# Fitting a nanobody to a Peptoniphilus N-acetyltransferase domain

The target was an N-acetyltransferase domain-containing protein from Peptoniphilus, and the sequence used may be just one domain of it.

Target: MRGFFIGYKDTKQKRKEKLMNIQNDGKQFYVGDASDPKAFLAYEYVDEHTVRAYHTVTKKEMQGQGMAWKLYAAFMDFVKKENLKVRPDCSYVKKKMEASEEDRPYLAE

Starting nanobody: DVQLVESGGGLVQPGGSLRLSCAASESNGRIFVMAWYRQGPGEQRELVAVIFPGGSTIYADSVKGRFTISRDNAKNMVYLLMSNLRPEDTAVYYCNRNELSPWGQGTQVTVSS

Computed backbone of the complex, before any changes:
């Protein structure tokens, strides 16, 4: 870690960027620590070609930053890359997918 | 439930290689997402690698380019090929269904000159 002079800003920026980065640990898309995320979208496979999105949470400190949409976007990028179908057991994901011409074809029957 | 047994650990010199194996029971196991974790002395268990049903993978930054996760679904096996091992890779290694299964005994990897 650089000292408290000019280099402190660079280190703080990298920590902020890591906290804002959306990660995937195989069961959720999230920001912050995987064990206590500041925001997340939880998912699980129900078969080899279908996932359910079942919980979305954004802590108050992250509200107002479009975080739910960013998590949704990362989730849908993953869904498209893996050629999956989605069972939207979460109202936020259900609404976003049904309203999107591009995303609607990925809805599971 | 799915039972998981890790094997393949051992003592290796820095720069060496090991292949870990994870055998899964074939009961009612729907083994879609599998992952390797490790826990060093006095540390929390950390995610090392994930493999998805479609074959896509995710790696921790500390192991990218050195470790390769793979699977053989017909045999219910998951592997972790570890190359260019470093002392900081010393840990007990566990496989799991994304923390959804009981943890096994793990397999010890020790990297020491």
């Amino acid at each position: 870690m650089r000292g408290f002079f000019i280099g402190y800003k660079d280190t703080k920026q990298k920590r902020k960027e890591k906290l804002m980065n959306i990660q995937n640990d195989g069961k959720q898309f999230y920001v912050g620590d995987a064990s206590d995320p500041k925001a997340f979208l939880a998912y699980e496979y129900v078969d080899e070609h279908t996932v359910r999105a079942y919980h979305t949470v954004t802590k108050k400190e992250m509200q107002g930053q479009g975080m739910a949409w960013k998590l949704y976007a990362a989730f849908m990028d993953f869904v498209k890359k893996e050629n999956l179908k989605v069972r939207p057991d979460c109202s936020y994901v259900k609404k976003k997918m049904e309203a999107s011409e591009e995303d609607r074809p990925y809805l599971a029957e | 439930d799915v039972q998981l047994v890790e094997s393949g650990g051992g003592l290796v010199q820095p720069g060496g290689s090991l292949r870990l194996s994870c055998a899964a029971s074939e009961s009612n196991g729907r083994i879609f997402v599998m992952a390797w974790y490790r826990q060093g002395p006095g540390e929390q268990r950390e995610l090392v690698a994930v493999i998805f049903p479609g074959g896509s993978t995710i790696y921790a930054d500390s192991v990218k380019g050195r470790f390769t996760i793979s699977r053989d679904n017909a045999k219910n096996m998951v592997y972790l090929l570890m190359s260019n091992l470093r002392p900081e890779d010393t840990a007990v290694y566990y496989c799991n269904r994304n923390e959804l299964s009981p943890w096994g005994q793990g397999t010890q990897v020790t990297v020491s000159s």

The starting nanobody sat across the target's loop from Asn24 to Lys27, a strand carrying Tyr45, and a helix carrying Phe78 and Glu82. Among its three binding loops (CDRs), CDR1 and CDR2 gathered around the target's Tyr45, while CDR3 met the target's Gly26 and Lys27. Residues are numbered sequentially along each chain, without an antibody numbering scheme.

All structures and effects here were computed, and none was measured in an experiment. Each mutant was made from the best design so far, and its mutations were carried forward only if it ranked higher.

## 1. Phe52 to Thr

With Phe52 to Thr in place, predicted binding was weaker than for the starting design. The Phe52 ring, in CDR2, had rested against the target's Gly26, Tyr45 and Phe78, bridging loop, strand and helix. The mutant could not be placed reliably, perhaps because threonine is too short to span that gap.

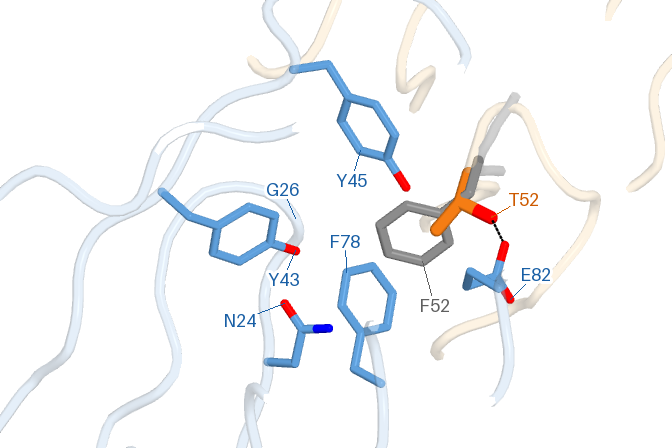
Phe52 to Thr, with the old side chain in gray, the new one in orange, and target residues including Gly26, Tyr45 and Phe78 in blue. These views use one predicted model apiece and draw its polar contacts as dashes; the text goes by what most predictions agree on, which may be fewer bonds.

## 2. Phe32 to Pro

Phe32 to Pro was predicted to impair binding severely. This CDR1 residue had only grazed the target's Tyr45, so lost contact hardly explains why no dependable complex emerged. Proline restricts the backbone and may have distorted the loop.

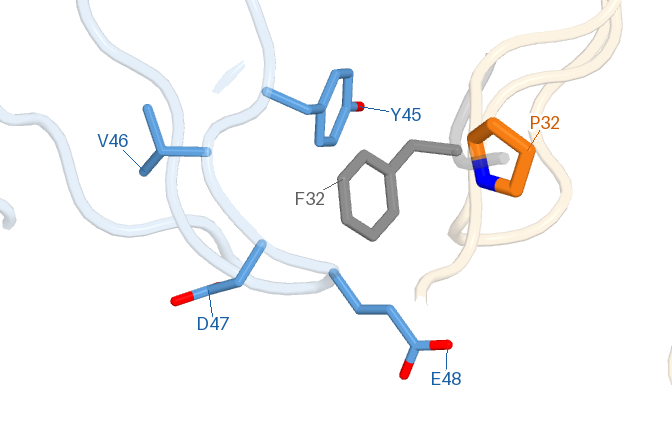
Phe32 to Pro, laid onto the earlier design's pose beside the target's Tyr45 to Glu48.

## 3. Val33 to Ser, Phe52 to Trp and Pro53 to His

Benchmarked against the starting design, the mutant combining Val33 to Ser, Phe52 to Trp and Pro53 to His ranked far lower for predicted binding. All three original side chains had leaned on the target's Tyr45, and without them the nanobody's position was uncertain. The nonpolar cluster around that ring was probably disrupted, though no single mutation could be blamed.

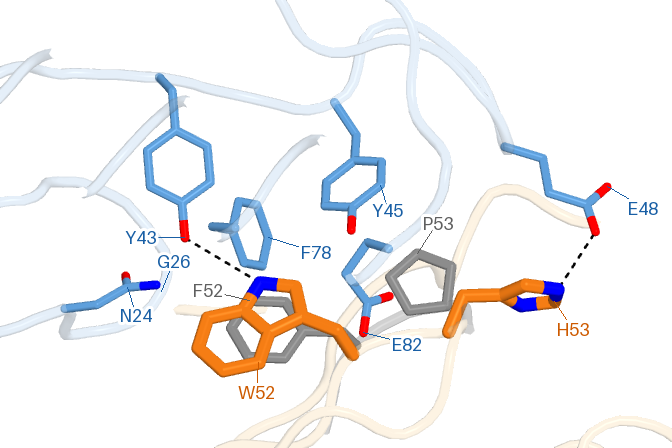
Phe52 to Trp and Pro53 to His near the target's Tyr45, Glu48 and Phe78.

## 4. Glu99 to Asn

With Glu99 to Asn in place, modelled binding was about the same as for the starting design, so Glu99 stayed. Its salt bridge from CDR3 to the target's Lys27 disappeared, and asparagine found no lasting partner. The nanobody also shifted, losing contacts with the target's Asp25, Gly26 and Val46. The salt bridge looked dispensable, although the shift complicates that reading.

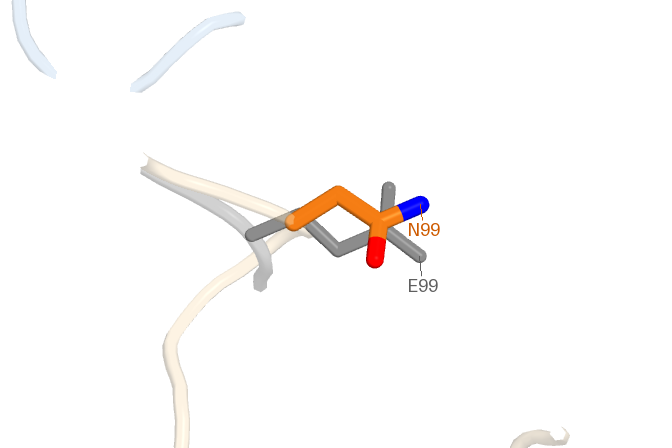
Glu99 to Asn, with the old binder laid onto the new pose and no target residue near enough to draw.

## 5. Pro53 to His

Pro53 to His was expected to weaken binding greatly. This CDR2 proline had sat against the target's Tyr45, and replacing it was enough to leave the complex poorly defined. A larger, more polar histidine may fit badly there, or the loop may rely on proline's rigidity.

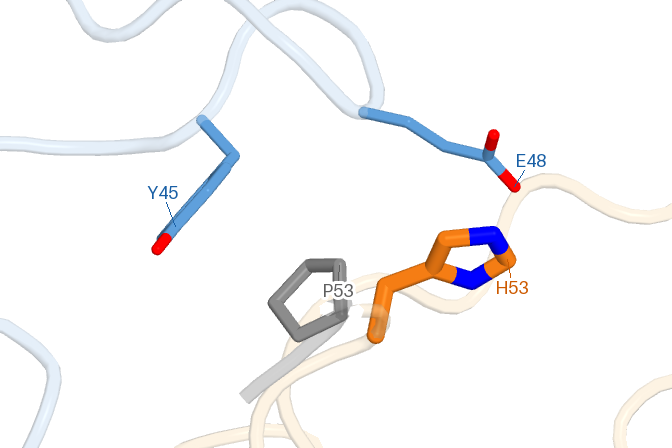
Pro53 to His, laid onto the earlier design's pose by the target's Tyr45 and Glu48.

## 6. Gly54 to Arg

Compared with the starting design, the Gly54 to Arg mutant ranked higher for predicted binding and became the best design so far. Glycine had made no consistent contact, whereas arginine reached from CDR2 to hydrogen bond with the target's His49. Its positive charge may also have suited the target's nearby Glu48 and Glu82. The gain came despite the nanobody's Arg30 losing its hydrogen bond to the backbone of the target's Val46.

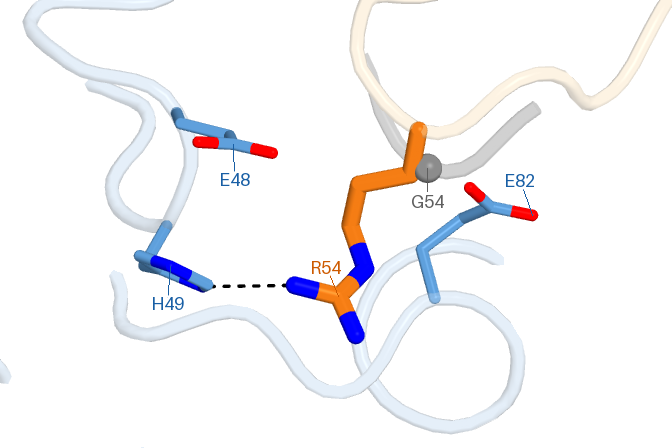
Gly54 to Arg with the target's Glu48, His49 and Glu82.

## 7. Glu99 to Arg

With Glu99 to Arg in place, computed binding was far weaker than for the best design so far. Glutamate had paired with the target's Lys27, and the mutant gave no trustworthy arrangement. Putting a positive charge beside that lysine may explain why arginine did harm in this design, when neutral asparagine had been tolerated.

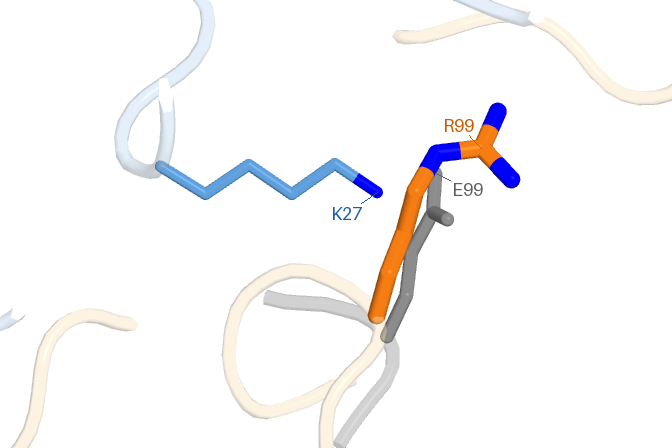
Glu99 to Arg, laid onto the earlier design's pose next to the target's Lys27.

## 8. Ile31 to Tyr

Ile31 to Tyr was predicted to damage binding badly. The CDR1 isoleucine had only brushed the target's Glu48, yet the mutant could not be positioned with any certainty. The contacts do not explain so large a loss.

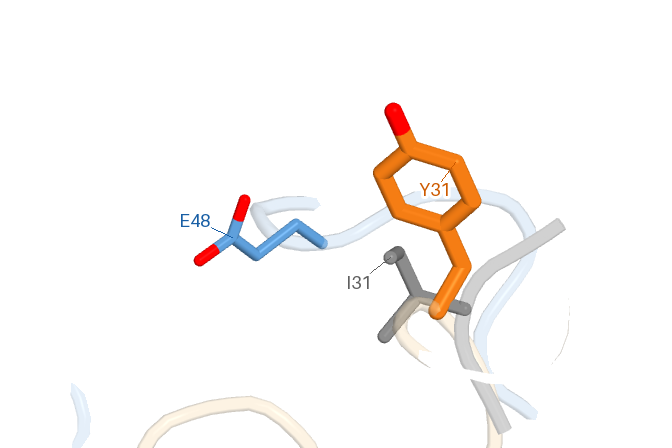
Ile31 to Tyr, laid onto the earlier design's pose near the target's Glu48.

## 9. Met34 to Leu, Pro53 to Ala and Arg54 to Gly

Against the best design so far, the mutant with Met34 to Leu, Pro53 to Ala and Arg54 to Gly ranked far lower for modelled binding. Met34 had made no regular target contact, but Pro53 had touched the target's Tyr45 and Arg54 had bonded to its His49. No clear binding mode remained. Undoing the earlier gain at position 54 probably contributed, but the three effects could not be separated.

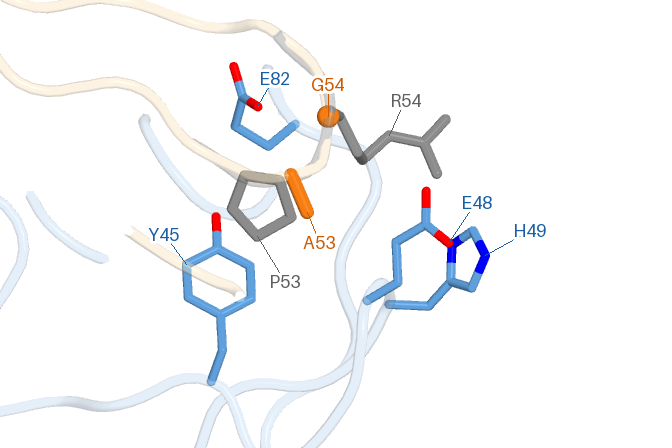
Arg54 to Gly and Pro53 to Ala, laid onto the earlier design's pose with the target's Tyr45, Glu48, His49 and Glu82.

## 10. Arg30 to Gly, Ile31 to Phe and Asn98 to Tyr

With Arg30 to Gly, Ile31 to Phe and Asn98 to Tyr in place, predicted binding was weaker than for the best design so far. Position 30 had no stable contact before or after, and position 31 lost its faint touch on the target's Glu48.

In CDR3, Asn98 had lain against the target's Gly26 and Lys27, hydrogen bonding to the Gly26 backbone. Tyrosine covered the target's Asp25 as well and bonded to that residue's backbone instead. Wider contact did not yield a better design, though the cost may have come from CDR1.

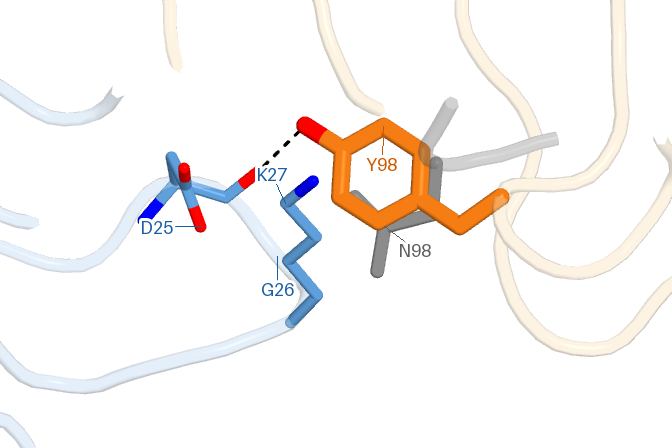
Asn98 to Tyr beside the target's Asp25, Gly26 and Lys27.

## 11. Phe32 to Leu

Phe32 to Leu was predicted to improve binding, and it was carried forward with Arg54. Phenylalanine had no persistent target contact in the preceding design, while leucine settled against the target's Tyr45 and Asp47. A smaller, branched hydrophobic side chain seems to fit this strand better, without the backbone restriction that proline imposes.

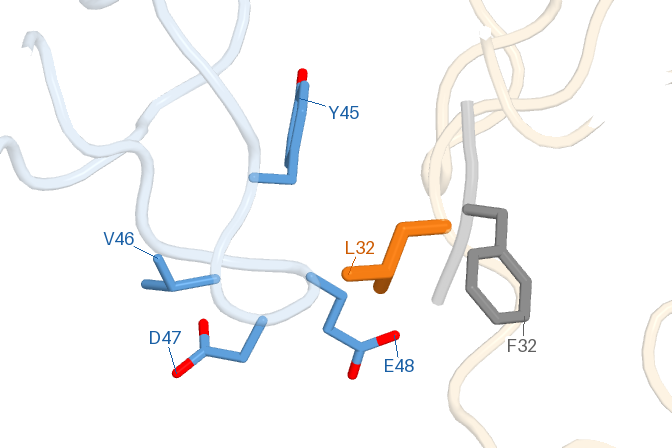
Phe32 to Leu alongside the target's Tyr45, Val46, Asp47 and Glu48.

## 12. Phe52 to Trp

Benchmarked against the best design so far, the Phe52 to Trp mutant ranked far lower for computed binding. Phenylalanine had still bridged the target's Gly26, Tyr45 and Phe78, and with tryptophan the complex became uncertain. The larger ring may have been hard to accommodate with the rest of the nanobody unchanged.

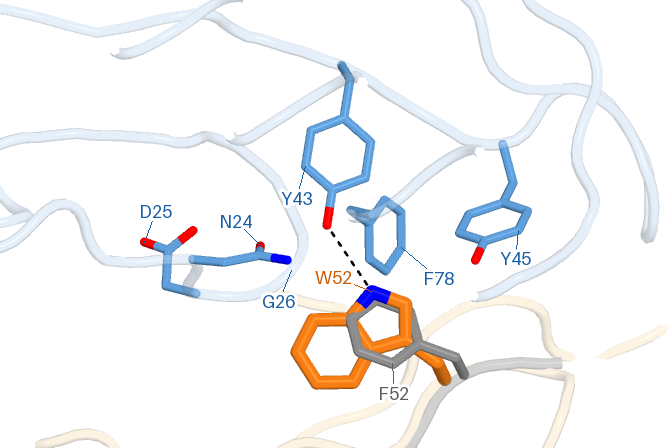
Phe52 to Trp among target residues including Gly26, Tyr43, Tyr45 and Phe78.

## 13. Phe52 to Trp, Glu99 to Arg and Leu100 to Asp

With Phe52 to Trp, Glu99 to Arg and Leu100 to Asp in place, predicted binding was stronger than for the best design so far, and all three were kept.

Trp52 retained the contacts with the target's Gly26, Tyr45 and Phe78, reached its Asn24 and hydrogen bonded to its Tyr43. Position 99 gave up the salt bridge to the target's Lys27, with arginine instead bonding to the target's Gln28 and lying against Phe40. Asp100 just skimmed the target's Tyr54, where leucine had had no regular partner. Elsewhere, the nanobody's Arg30, Val33 and Tyr37 gained contacts with the target's Glu48, Gly26 and Asp25, respectively, while its Pro53, Ser56 and Ile58 lost contacts with Glu48, Glu82 and Asn24.

Trp52 and Arg99 had each been very unfavorable alone, so their value depended on context. The combination may have let the interface resettle, but Asp100 was never tried alone and cannot be given the credit.

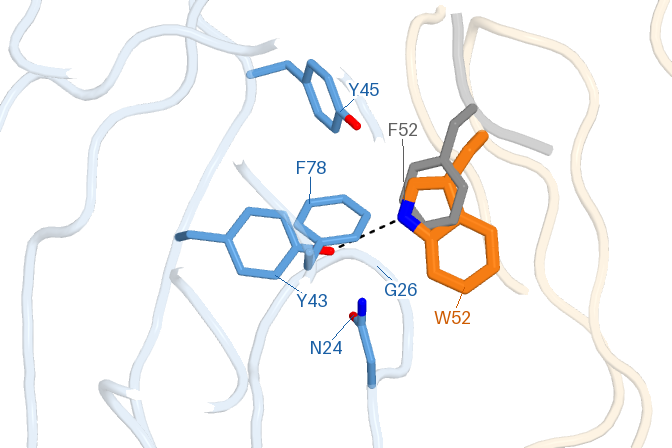
Phe52 to Trp with the target's Asn24, Gly26, Tyr43, Tyr45 and Phe78.

## 14. Asn96 to Tyr

Asn96 to Tyr was expected to impair binding severely. The CDR3 asparagine had hydrogen bonded to the target's Lys27, whereas tyrosine merely rested against it. The nanobody's Tyr37 also lost its packing against the target's Asp25. A compact polar partner apparently suited the lysine better than a bulky ring.

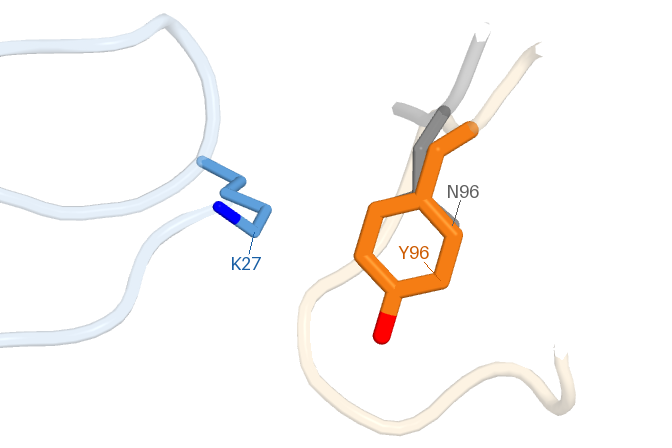
Asn96 to Tyr next to the target's Lys27.

## 15. Arg97 to Pro

Set against the best design so far, the Arg97 to Pro mutant ranked far lower for predicted binding. Both residues made only glancing contact with the target's Lys27. However, the neighboring Asn98 lost a hydrogen bond it had by then formed with the target's Glu44, suggesting that proline bent CDR3 out of shape. Renewed contact between Pro53 and the target's Glu48 did not make up for the change.

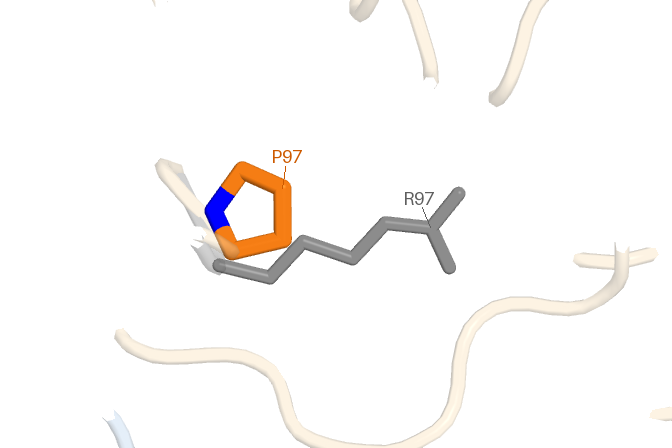
Arg97 to Pro, with no target residue close enough to draw.

## 16. Arg30 to Asn, Val33 to Tyr and Pro53 to Trp

With Arg30 to Asn, Val33 to Tyr and Pro53 to Trp in place, modelled binding was far weaker than for the best design so far. Arg30 had formed a salt bridge with the target's Glu48, while Val33 and Pro53 both touched its Tyr45. The mutant had no convincing placement. Crowding by two large rings and loss of the charge pair are both plausible causes.

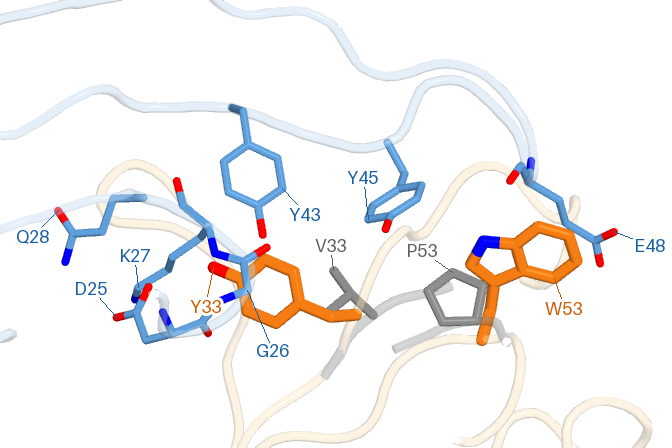
Val33 to Tyr and Pro53 to Trp, laid onto the earlier design's pose near the target's Gly26, Tyr45 and Glu48.

## 17. Asn98 to Asp

Asn98 to Asp was predicted to weaken binding. Asparagine had hydrogen bonded to the target's Glu44, and aspartate put a negative charge beside that acidic residue. Since the two side chains are nearly the same shape, repulsion and the lost bond are the likely reasons. Extra contact between Arg99 and the target's Gln28 did not compensate.

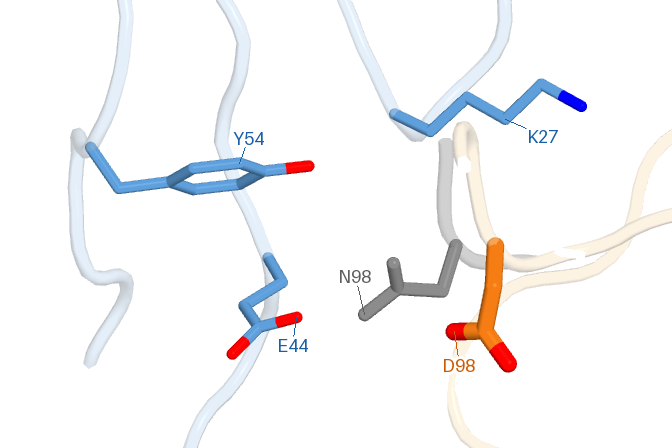
Asn98 to Asp with the target's Lys27, Glu44 and Tyr54.

## 18. Ile58 to Thr

Benchmarked against the best design so far, the Ile58 to Thr mutant ranked higher for predicted binding and was kept. The CDR2 isoleucine had scarcely reached the target's Asn24, and threonine had no consistent contact.

The gains appeared in the nanobody's framework: Tyr37 met the target's Ala34, Gln44 met its Asp33, and the Arg45 backbone hydrogen bonded to that same aspartate. Meanwhile, Trp52 lost its contacts with the target's Asn24 and Tyr43, and Arg30 lost its packing against the target's Glu48 but kept the salt bridge. The benefit was probably indirect, perhaps through a change in how the nanobody sat.

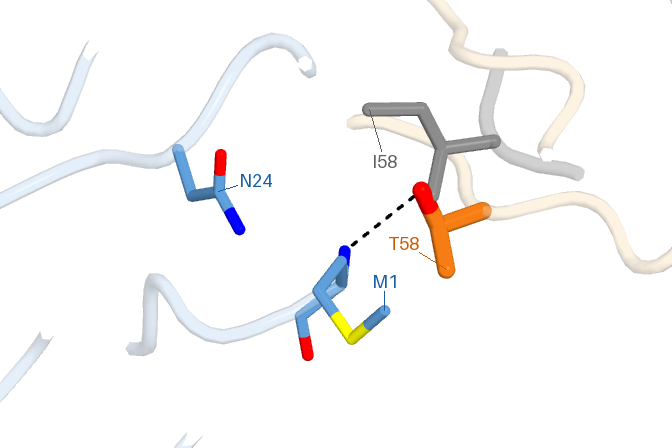
Ile58 to Thr near the target's Met1 and Asn24.

## The resulting design

The best design overall was mutant 18, which ranked far above the start for predicted binding and had a confidently modelled interface. It carried Phe32 to Leu, Phe52 to Trp, Gly54 to Arg, Ile58 to Thr, Glu99 to Arg and Leu100 to Asp.

Final nanobody: DVQLVESGGGLVQPGGSLRLSCAASESNGRILVMAWYRQGPGEQRELVAVIWPRGSTTYADSVKGRFTISRDNAKNMVYLLMSNLRPEDTAVYYCNRNRDSPWGQGTQVTVSS

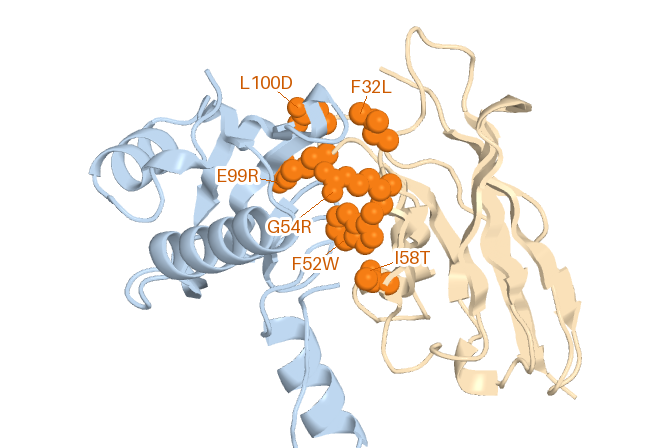
The whole final complex, with the target in pale blue, the nanobody in pale orange and the side chains that differ from the start as orange spheres.

## What this target wants from a binder

The predictions favor a close nonpolar fit around the target's Tyr45, supplied by the binder's Leu32, Val33 and Pro53 and an aromatic ring at position 52 that also reaches the target's Gly26 and Phe78. Phenylalanine served there, while tryptophan was favored only alongside Arg99 and Asp100, so those three are best treated as a set.

Around that core, they favor matched polar partners: the binder's Arg30 with the target's Glu48, Asn96 with its Lys27, and Arg99 with its Gln28, resting on its Phe40 and Ala42. Arginine was preferred to glycine at binder position 54, although its bond to the target's His49 was not among the final contacts. Threonine was preferred at 58, with framework residues Tyr37, Gln44, Arg45, Leu47, Val50 and Trp103 covering the target's Asp25 and its loop from Asp33 to Ser35.

The predictions argue against proline at binder positions 32 and 97, threonine at 52, tyrosine at 31 and 96, and a negative charge at 98 beside the target's Glu44. Every mutant that replaced Pro53 also fared far worse, although only histidine was tested there alone.